# Tuning a minibinder against a bacterial threonine–tRNA ligase

The target is a bacterial threonine–tRNA ligase, the enzyme that loads threonine onto its tRNA. The sequence used here may be a single domain of it.

Target sequence: MAQFTVMIGLLRVRMLSMNDAHIYCTPEQFAAEFKAVNDMYLNYFKLFGLEKYVMRFSTHSPEGLGKKYVNEPALWRETEDLVRRTMQESGVNFIEVADEAAFYGPKIDVQVWSSIGREFTLATNQVDFAQPKRFDLTYVDKGGVNKTPLCIHRAPLSTHERFIGFLIEHYGGAFPIWLSPVQVKLLPVGASHIDYCQKLASELRDKMIRVEVDDANETIGNKIRKAEHEKVPYILVVGDKEMKSGDLAIRRRGSKDIETISQEKFVNALLQVIKDRTN

The starting minibinder, 71 residues long: MAKTLNLEDVYPIRLNFSGGKYWIARIYKPDDDEPIKEVVIPNEEDLIKVLKKLLKKYGASVIIENVEDED

Backbone model:
Amino acid sequence: MAQFTVMIGLLRVRMLSMNDAHIYCTPEQFAAEFKAVNDMYLNYFKLFGLEKYVMRFSTHSPEGLGKKYVNEPALWRETEDLVRRTMQESGVNFIEVADEAAFYGPKIDVQVWSSIGREFTLATNQVDFAQPKRFDLTYVDKGGVNKTPLCIHRAPLSTHERFIGFLIEHYGGAFPIWLSPVQVKLLPVGASHIDYCQKLASELRDKMIRVEVDDANETIGNKIRKAEHEKVPYILVVGDKEMKSGDLAIRRRGSKDIETISQEKFVNALLQVIKDRTN
Amino acid sequence: MAKTLNLEDVYPIRLNFSGGKYWIARIYKPDDDEPIKEVVIPNEEDLIKVLKKLLKKYGASVIIENVEDED
Repeated sequence: MAQFTVMIGLLRVRMLSMNDAHIYCTPEQFAAEFKAVNDMYLNYFKLFGLEKYVMRFSTHSPEGLGKKYVNEPALWRETEDLVRRTMQESGVNFIEVADEAAFYGPKIDVQVWSSIGREFTLATNQVDFAQPKRFDLTYVDKGGVNKTPLCIHRAPLSTHERFIGFLIEHYGGAFPIWLSPVQVKLLPVGASHIDYCQKLASELRDKMIRVEVDDANETIGNKIRKAEHEKVPYILVVGDKEMKSGDLAIRRRGSKDIETISQEKFVNALLQVIKDRTN
Repeated sequence: MAKTLNLEDVYPIRLNFSGGKYWIARIYKPDDDEPIKEVVIPNEEDLIKVLKKLLKKYGASVIIENVEDED
């Protein structure tokens, strides 16, 4: 629960553009605006390391006009042609599916897959014919003529909570360092090292690093096994040698090797990984 | 004979804005990624009225975002 709450907070700060938005534009502006939304979603794929995706372009069917679809045959044709051309020119991986559009316009649904193959609908990029007409929205074109704008609706199809659940599955608990609720675990070898670890943890936290100290009365081997099971990115073991030198003995997630590094070099490297949103 | 469908039956996605605290409308010139105007809209009842004025005045791309509390 606390770990899940921290992740929600981190995601909200880092993904401000996931808010619902309505974009009103002229037909001449449409391709650029629609592409910008798709590019935003592609950047999310890179940020979260989502390798498998498809954009589903859902179009209408003529048989559904006036029933399943708003009866605007010229608008359907015009906007679907614009979207298709935009998708083709962008080179994104998409499939076209007939007779699956929204009532009010064609749409793109962004589908991604976790590392274990579970599908998730990330977001949508939709054309909306109905809202501008319903609310009598107009703009004045270059010729002085009142026109109805096109509307693009950019929306997530799931909550942040559901997306975090997908990410937990995707990473298998081994989160990217920038997204990890706990980035560093400090492990005192014995009771005499606990106060030093607490002081070090305070110093790291002042630099906005998420740190926990395992001060349990357990063997260092047990503390290491617990930290490895939690899949914490960095495990720092602190014994007499480390207290005397002031250097860190670090163990990276997935490595059996222990490196000795100065605190300054470690902090600078870690802060750079966080800033770059790398692993 | 043209049939008109009830628009209220077709906006389920717009109803999903109900969690936001305020809206921001941003206006852009064509081919410019910097907004020329930002307008904060503190309540939903003024949203369409403000949007109509902005579209009529500027004739440019208008993006309205529902802004949630960052707390």

The site centres on a target strand that includes His22, Ile23 and Tyr24. Around it lie a greasy patch at Phe135 and Leu137, an aromatic loop at Phe103 and Tyr104, and charged residues such as Arg12, Asp20 and Arg134. The starting binder pairs its third strand with the target strand through the backbones of its Val62, Ile64 and Asn66. Its helix covers the greasy patch, and its N-terminal loop reaches target Phe103, Gln131 and Arg134.

Plausible as they may be, the structures and binding effects described here are computed predictions, not measurements. At each step a script makes one or more replacements in the baseline, the best design so far.

## Step 1: F17K/L51F

Binder Phe17, in a loop, rests against target His22, while Leu51, in the binder's helix, meets target Tyr24 and Leu137. Predicted affinity is lower with the two replacements, and the starting design remains the baseline. The variant cannot be placed reliably on the target. Lysine may be too polar for its spot, or phenylalanine too bulky under the helix, but the effects cannot be separated.

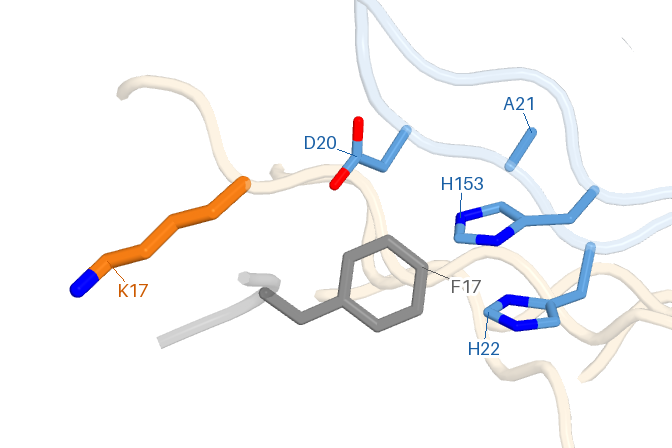
F17K, with the variant laid onto the earlier pose, showing the old side chain in gray, the new one in orange, and target Asp20, Ala21, His22 and His153 in blue. Here and below, any dashes link polar atoms that lie close in one sampled model; the discussion ignores those that don't recur across predictions.

## Step 2: I13Q/K52V

The binder's loop residue Ile13 has no stable target contact. Its helical Lys52 hydrogen-bonds to the backbone of target Phe135 and lies against Leu137. This pair underperforms in silico and is dropped. No trustworthy pose emerges, though one likely cost is that valine cannot supply lysine's side-chain hydrogen bond.

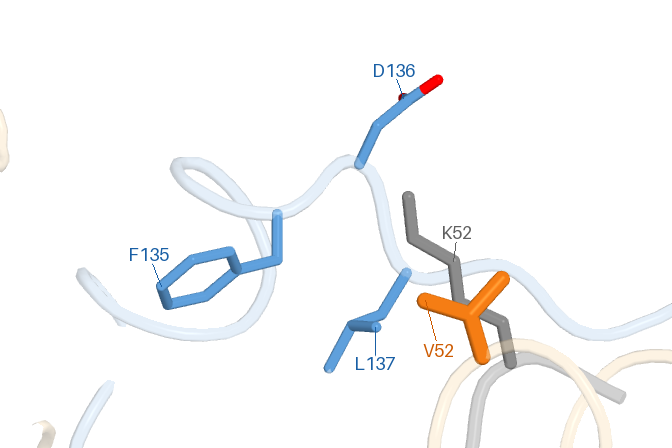
K52V beside target Phe135, Asp136 and Leu137.

## Step 3: I64V

Ile64, in the binder's third strand, pairs its backbone with target His22 and leans on Tyr24. Trimming it to valine is predicted to be tolerated, with no clear gain, so the baseline keeps isoleucine. Both residues are β-branched and suit a strand, which may explain the tolerance, but the variant's binding geometry is uncertain.

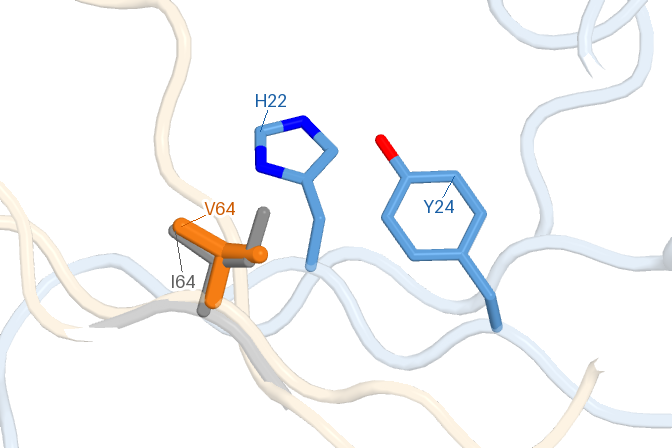
I64V with target His22 and Tyr24.

## Step 4: V10F/V62W

Binder Val10, in the N-terminal loop, only grazes target Tyr104, whereas binder Val62 both pairs with and packs against target Tyr24. The predicted effect of enlarging both is negative, and neither is kept. Without a dependable pose, crowding of the paired strands by tryptophan is only a guess.

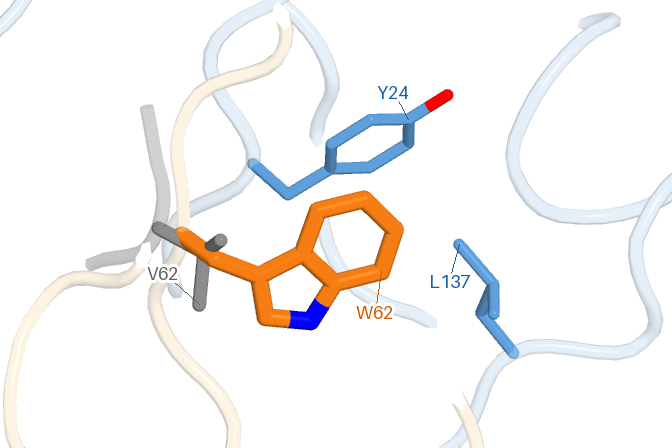
V62W with target Tyr24 and Leu137.

## Step 5: T4F/I13G

Thr4 and Ile13 both sit in the binder's N-terminal loop, and neither holds a consistent target contact. Predicted affinity is far higher, and this variant becomes the baseline.

The new residues make no steady contacts either. The binder shifts, bringing its Tyr11 against target Tyr104 and breaking the hydrogen bond from its Ser61 to target Gln29. That exchange hardly explains so large a gain. Glycine may let the loop adopt a more suitable backbone shape, but the phenylalanine could also contribute.

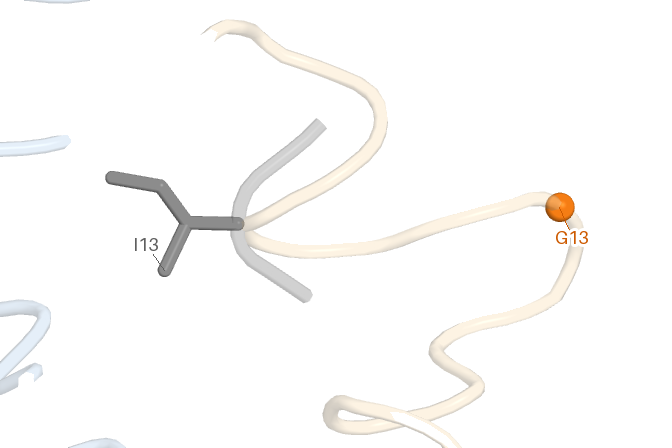
I13G, with the old binder laid onto the new pose and no target residue near enough to draw.

## Step 6: A2D

Ala2, near the binder's N-terminus, has no regular partner on the target. Aspartate here is predicted to be advantageous and is carried forward. It finds no partner itself, but binder Tyr11 trades its packing on target Tyr104 for a backbone hydrogen bond to Arg134. The benefit appears indirect, and its cause is unclear.

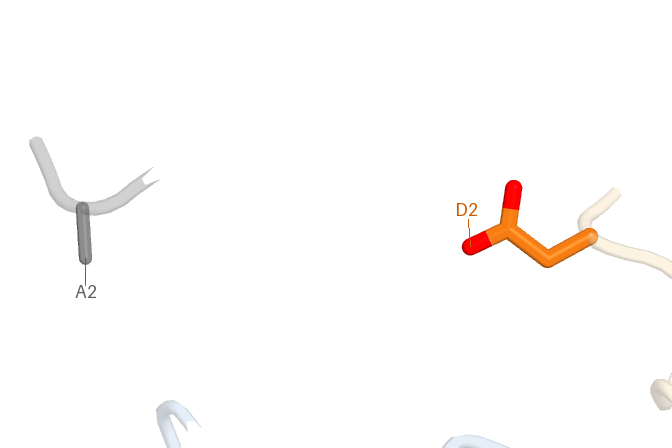
A2D, with the old binder overlaid on the new pose and no target residue within drawing range.

## Step 7: N6H/L7N

In the binder's loop, Asn6 brushes target Phe103, and Leu7 lies on target Ala130 and Arg134. The variant underperforms in silico, leaving the baseline unchanged.

Neither new residue holds onto the target. Binder Leu5 also leaves target Phe103, and binder Tyr11 loses its backbone bond to target Arg134 and its packing on Phe135. Gains elsewhere, including a salt bridge from binder Asp69 to target Arg12, do not compensate. The leucine plausibly anchors the loop on nonpolar surface, though the histidine may share the blame.

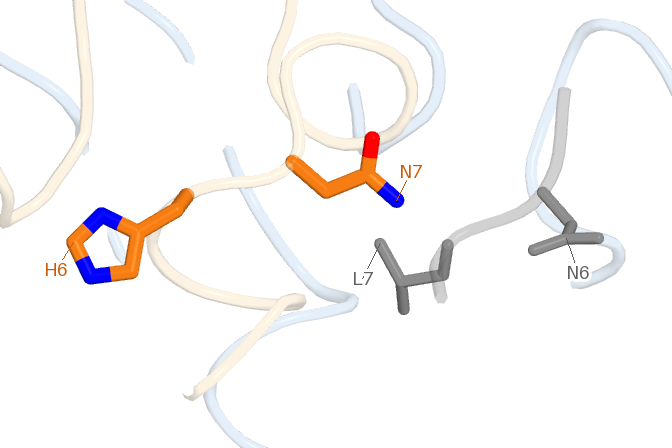
L7N and N6H, with the old binder laid onto the new pose and no target residue close enough to show.

## Step 8: L5V/V10Y/I48F

The binder's Leu5 and Val10 both pack against target Phe103, with Val10 also reaching target Tyr104. Its helical Ile48 sits on target Phe135. Together the replacements are predicted to be severely damaging, and they are discarded.

In a shifted pose, binder Phe48 covers target Phe135 and Leu137, but the binder's loop loosens. Val5 disengages, Tyr10 only skims target Tyr104, Leu7 leaves target Ala130 and Arg134, and Tyr11 loses its hydrogen bond to target Asp128. The loop's fit seems to depend on side-chain shape as well as hydrophobicity.

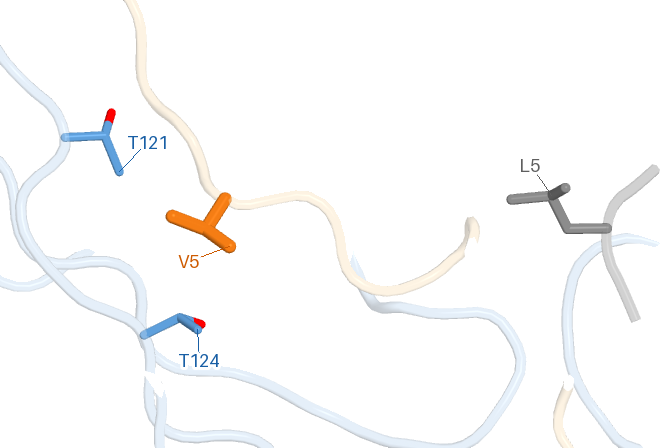
L5V, with the old binder laid onto the new pose, near target Thr121 and Thr124.

## Step 9: F17L/S61I/E68K

Binder Phe17 covers target Asp20, Ala21 and His22. Ser61, on the binder's third strand, now hydrogen-bonds to target Glu33, and Glu68, in its tail, has a salt bridge with target Arg12 and a hydrogen bond to His160. This variant outperforms the baseline in silico and replaces it.

Binder Leu17 keeps the phenylalanine's partners, and Ile61 packs along target Gln29 and Glu33. Binder Lys68 forms a salt bridge with target Asp20 and a backbone hydrogen bond to Asn19, while binder Asp69 takes over contact with target Arg12 and His160. Binder Tyr11 also regains target Tyr104, although binder Ser18 and Ala60 lose hydrogen bonds. The charge reversal may help by engaging an acidic residue without abandoning the tail's old partners, but no single replacement can be credited.

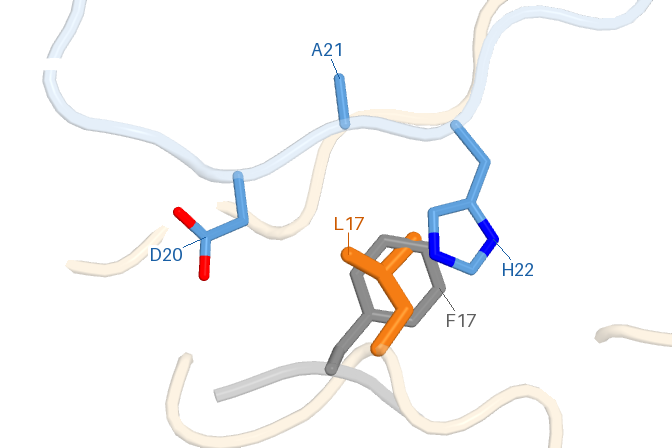
F17L against target Asp20, Ala21 and His22.

## Step 10: V62H

Binder Val62 pairs its backbone with target Tyr24. With histidine as the only change, predicted affinity is much lower, so valine stays.

The backbone bond survives, but the binder moves, and its Tyr11 loses packing on target Gln131 and Phe135 and the backbone bond to Arg134. Along with the tryptophan in step 4, this suggests that a ring fits poorly here and can disturb distant parts of the interface.

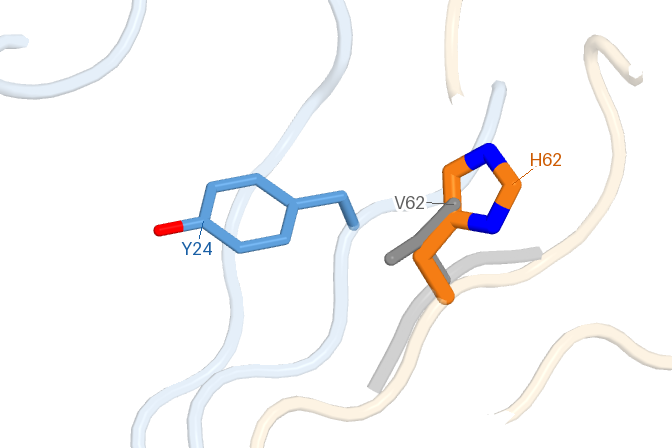
V62H beside target Tyr24.

## Step 11: L17S/I61H/E65Q

Binder Leu17 lies over target Asp20, Ala21 and His22. On the binder's strand, Ile61 meets target Gln29 and Glu33, and Glu65 packs against and hydrogen-bonds to target Asn19. The predicted effect is negative, and the baseline stands.

Binder His61 keeps the packing and adds a hydrogen bond to target Glu33, while Gln65 moves to target Ala21 and Ser17 scarcely reaches the surface. Despite some new packing elsewhere, binder Lys68 loses its bonds to target Asn19 and Asp20, and binder Leu5 leaves target Phe103. Serine is probably too small to stand in for leucine, though the rearranged strand and tail may matter too.

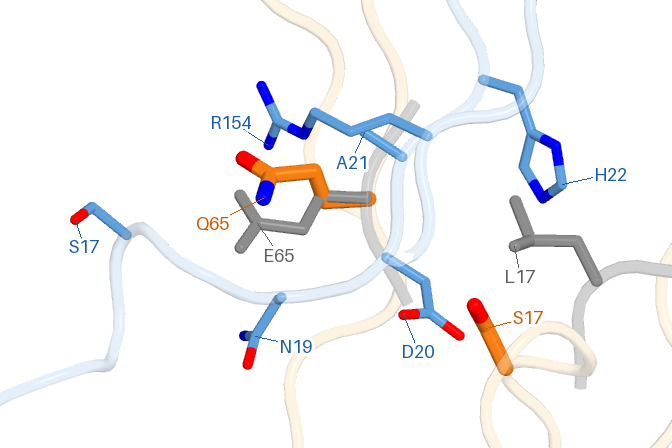
E65Q and L17S with target Ser17, Asn19, Asp20, Ala21, His22 and Arg154.

## Step 12: L17K

Here binder Leu17, which covers target Asp20 through His22, is replaced alone. Lysine is predicted to be damaging and is not kept.

One might expect a salt bridge to target Asp20, but the lysine makes no lasting contact. The pose shifts, bringing binder Leu15 onto target His22 while the binder's Leu7, Val10 and Tyr11 each lose an interaction. Position 17 appears to need nonpolar bulk, which leucine and phenylalanine provide and lysine and serine do not.

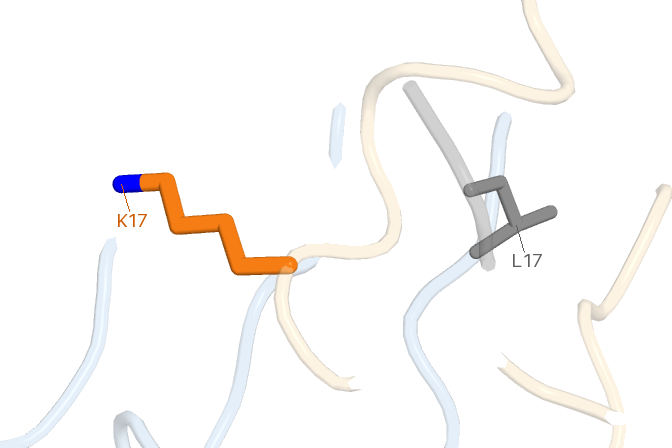
L17K, with the old binder superposed on the new pose and no target residue near enough to appear.

## Step 13: L15E/N66D/E70Q

The binder's loop residue Leu15 rests on target Gln131 and Phe135. Its Asn66 pairs with the backbone of target Asp20, and its Glu70 just reaches target Arg12. Predicted affinity is lower, so the baseline is retained.

Binder Gln70 packs against target Arg12, but Glu15 disengages, and Asp66, though still paired, puts a like charge beside target Asp20. The pose changes, with the binder's N-terminal loop moving from target Phe103 and Arg134 toward the target strand. Lost hydrophobic packing and charge repulsion are both reasonable explanations.

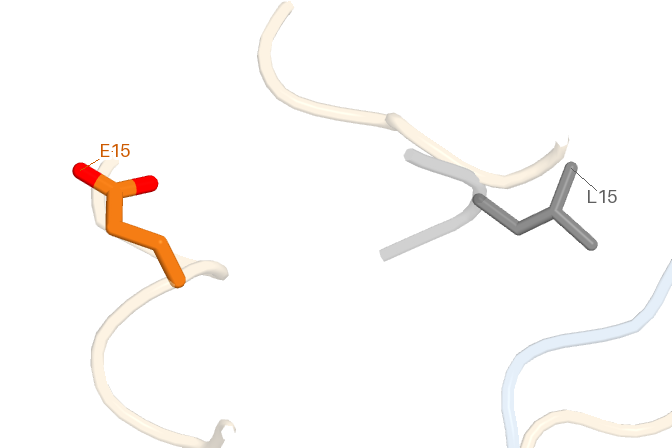
L15E, with the old binder laid onto the new pose and no target residue close enough to draw.

## Step 14: K3R/G13W/P30L

Among these binder loop residues, Lys3 has no steady partner, Gly13 lightly touches target Arg134 and Phe135, and Pro30 grazes target Gln29. The combination underperforms in silico and is set aside.

Binder Arg3 and Leu30 behave like their predecessors, and Trp13 finds no stable contact. The binder shifts, separating its Leu5, Leu7 and Tyr11 from target Phe103, Arg134 and Asp128, respectively. This fits the idea that glycine permits a useful loop shape, although position 13 is again not tested alone.

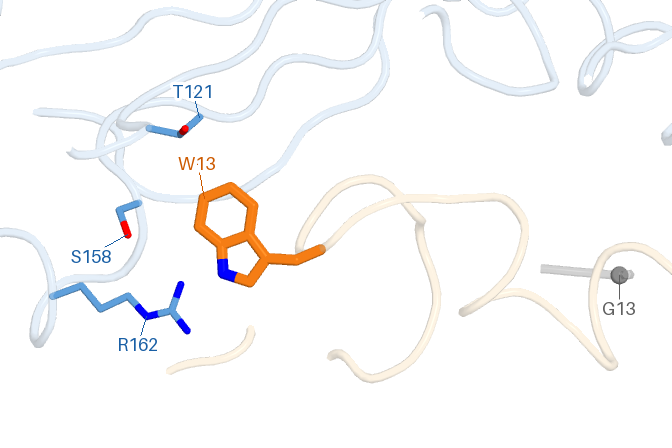
G13W, with the old binder laid onto the new pose, alongside target Thr121, Ser158 and Arg162.

## Step 15: L7R/I48V/L55F

Binder Leu7 sits on target Ala130 and Arg134. In the binder's helix, Ile48 meets target Phe135, and Leu55 lies loosely among target Tyr24, Leu137, Thr138, Tyr139 and Pro149. The predicted effect is strongly negative, and nothing is carried forward.

Binder Val48 still reaches target Phe135, and Phe55 packs against target Tyr24, Leu137 and Pro149. In the altered pose, however, binder Arg7 lies near the like charge of target Lys107, and the loop loses its packing on target Phe103 and hydrogen bond to Asp128. Since the helix stays engaged, the arginine is the likeliest cause, though it is not isolated.

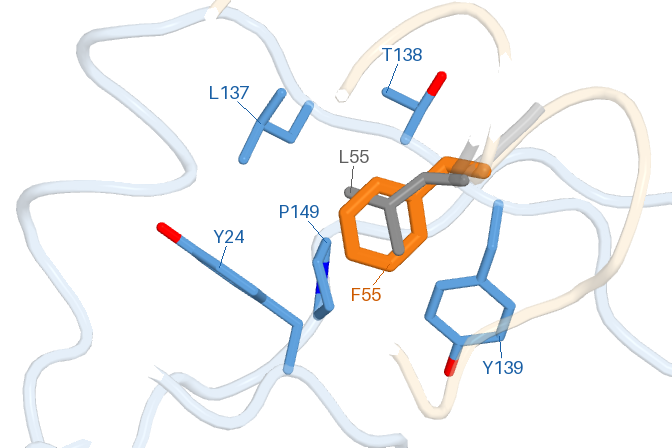
L55F among target Tyr24, Leu137, Thr138, Tyr139 and Pro149.

## Step 16: K3L/I63Y

Binder Lys3 has no consistent contact, and Ile63, on the third strand, lies against target Ile23. Predicted affinity is essentially unchanged, and the baseline stays. Binder Tyr63 preserves the packing and hydrogen-bonds to target Glu33, Leu3 brushes target Lys67, and binder Lys56 gains a hydrogen bond to target Asn146. The added bonds may do little more than repay the cost of displacing water.

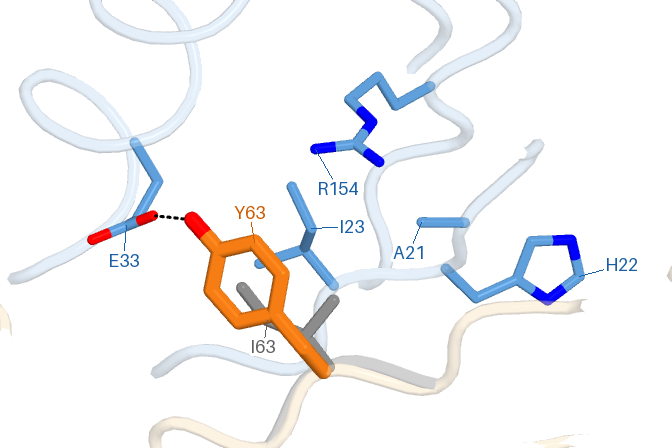
I63Y with target Ala21, His22, Ile23, Glu33 and Arg154.

## What this target wants from a binder

The best design comes from step 9. It carries A2D/T4F/I13G/F17L/S61I/E68K, its predicted affinity is far higher than that of the start, and its interface is modelled with confidence.

Final sequence: MDKFLNLEDVYPGRLNLSGGKYWIARIYKPDDDEPIKEVVIPNEEDLIKVLKKLLKKYGAIVIIENVKDED

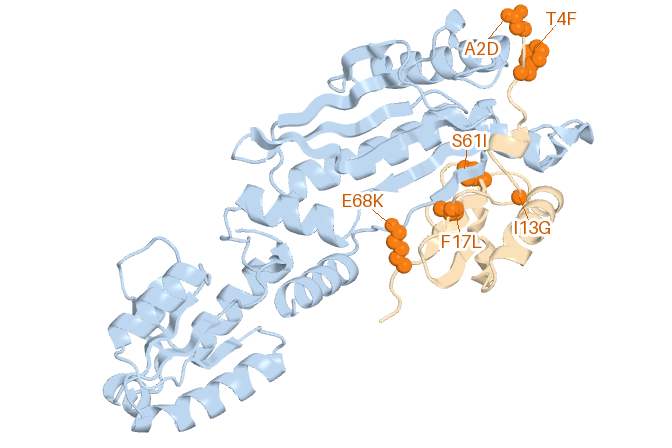
The whole final complex, with the target in pale blue, the binder in pale orange and side chains that differ from the start as orange spheres.

The predictions favor a strand that pairs through binder Val62, Ile64 and Asn66 with target Tyr24, His22 and Asp20. Compact β-branched residues suit binder positions 62 and 64, and a neutral one probably suits 66. Position 63 accepts isoleucine or tyrosine against target Ile23. The binder's helix covers target Phe135 and Leu137 with Ile48, Leu51 and Lys52, the lysine adding a hydrogen bond. Binder Ile61 and Lys68, the latter facing target Asp20, are favored as part of a combination.

In the binder's N-terminal loop, the predictions favor aliphatic side chains at positions 5 and 10 for target Phe103, at 7 for Ala130 and Arg134, at 15 for Gln131 and Phe135, and at 17 for Asp20 through His22. Binder Tyr11 contributes both ring packing and a hydrogen bond to target Asp128. Binder Asp2 and the Phe4/Gly13 pair seem to help indirectly.

The predictions argue against rings at binder position 62, charged or small polar residues in place of the loop's leucines, and, less certainly, bulk at 13 or an acid at 66. Above all, they favor keeping the loop seated: every underperforming variant with a reliable pose loses target contacts through binder Leu5 or Tyr11, whatever it gains elsewhere.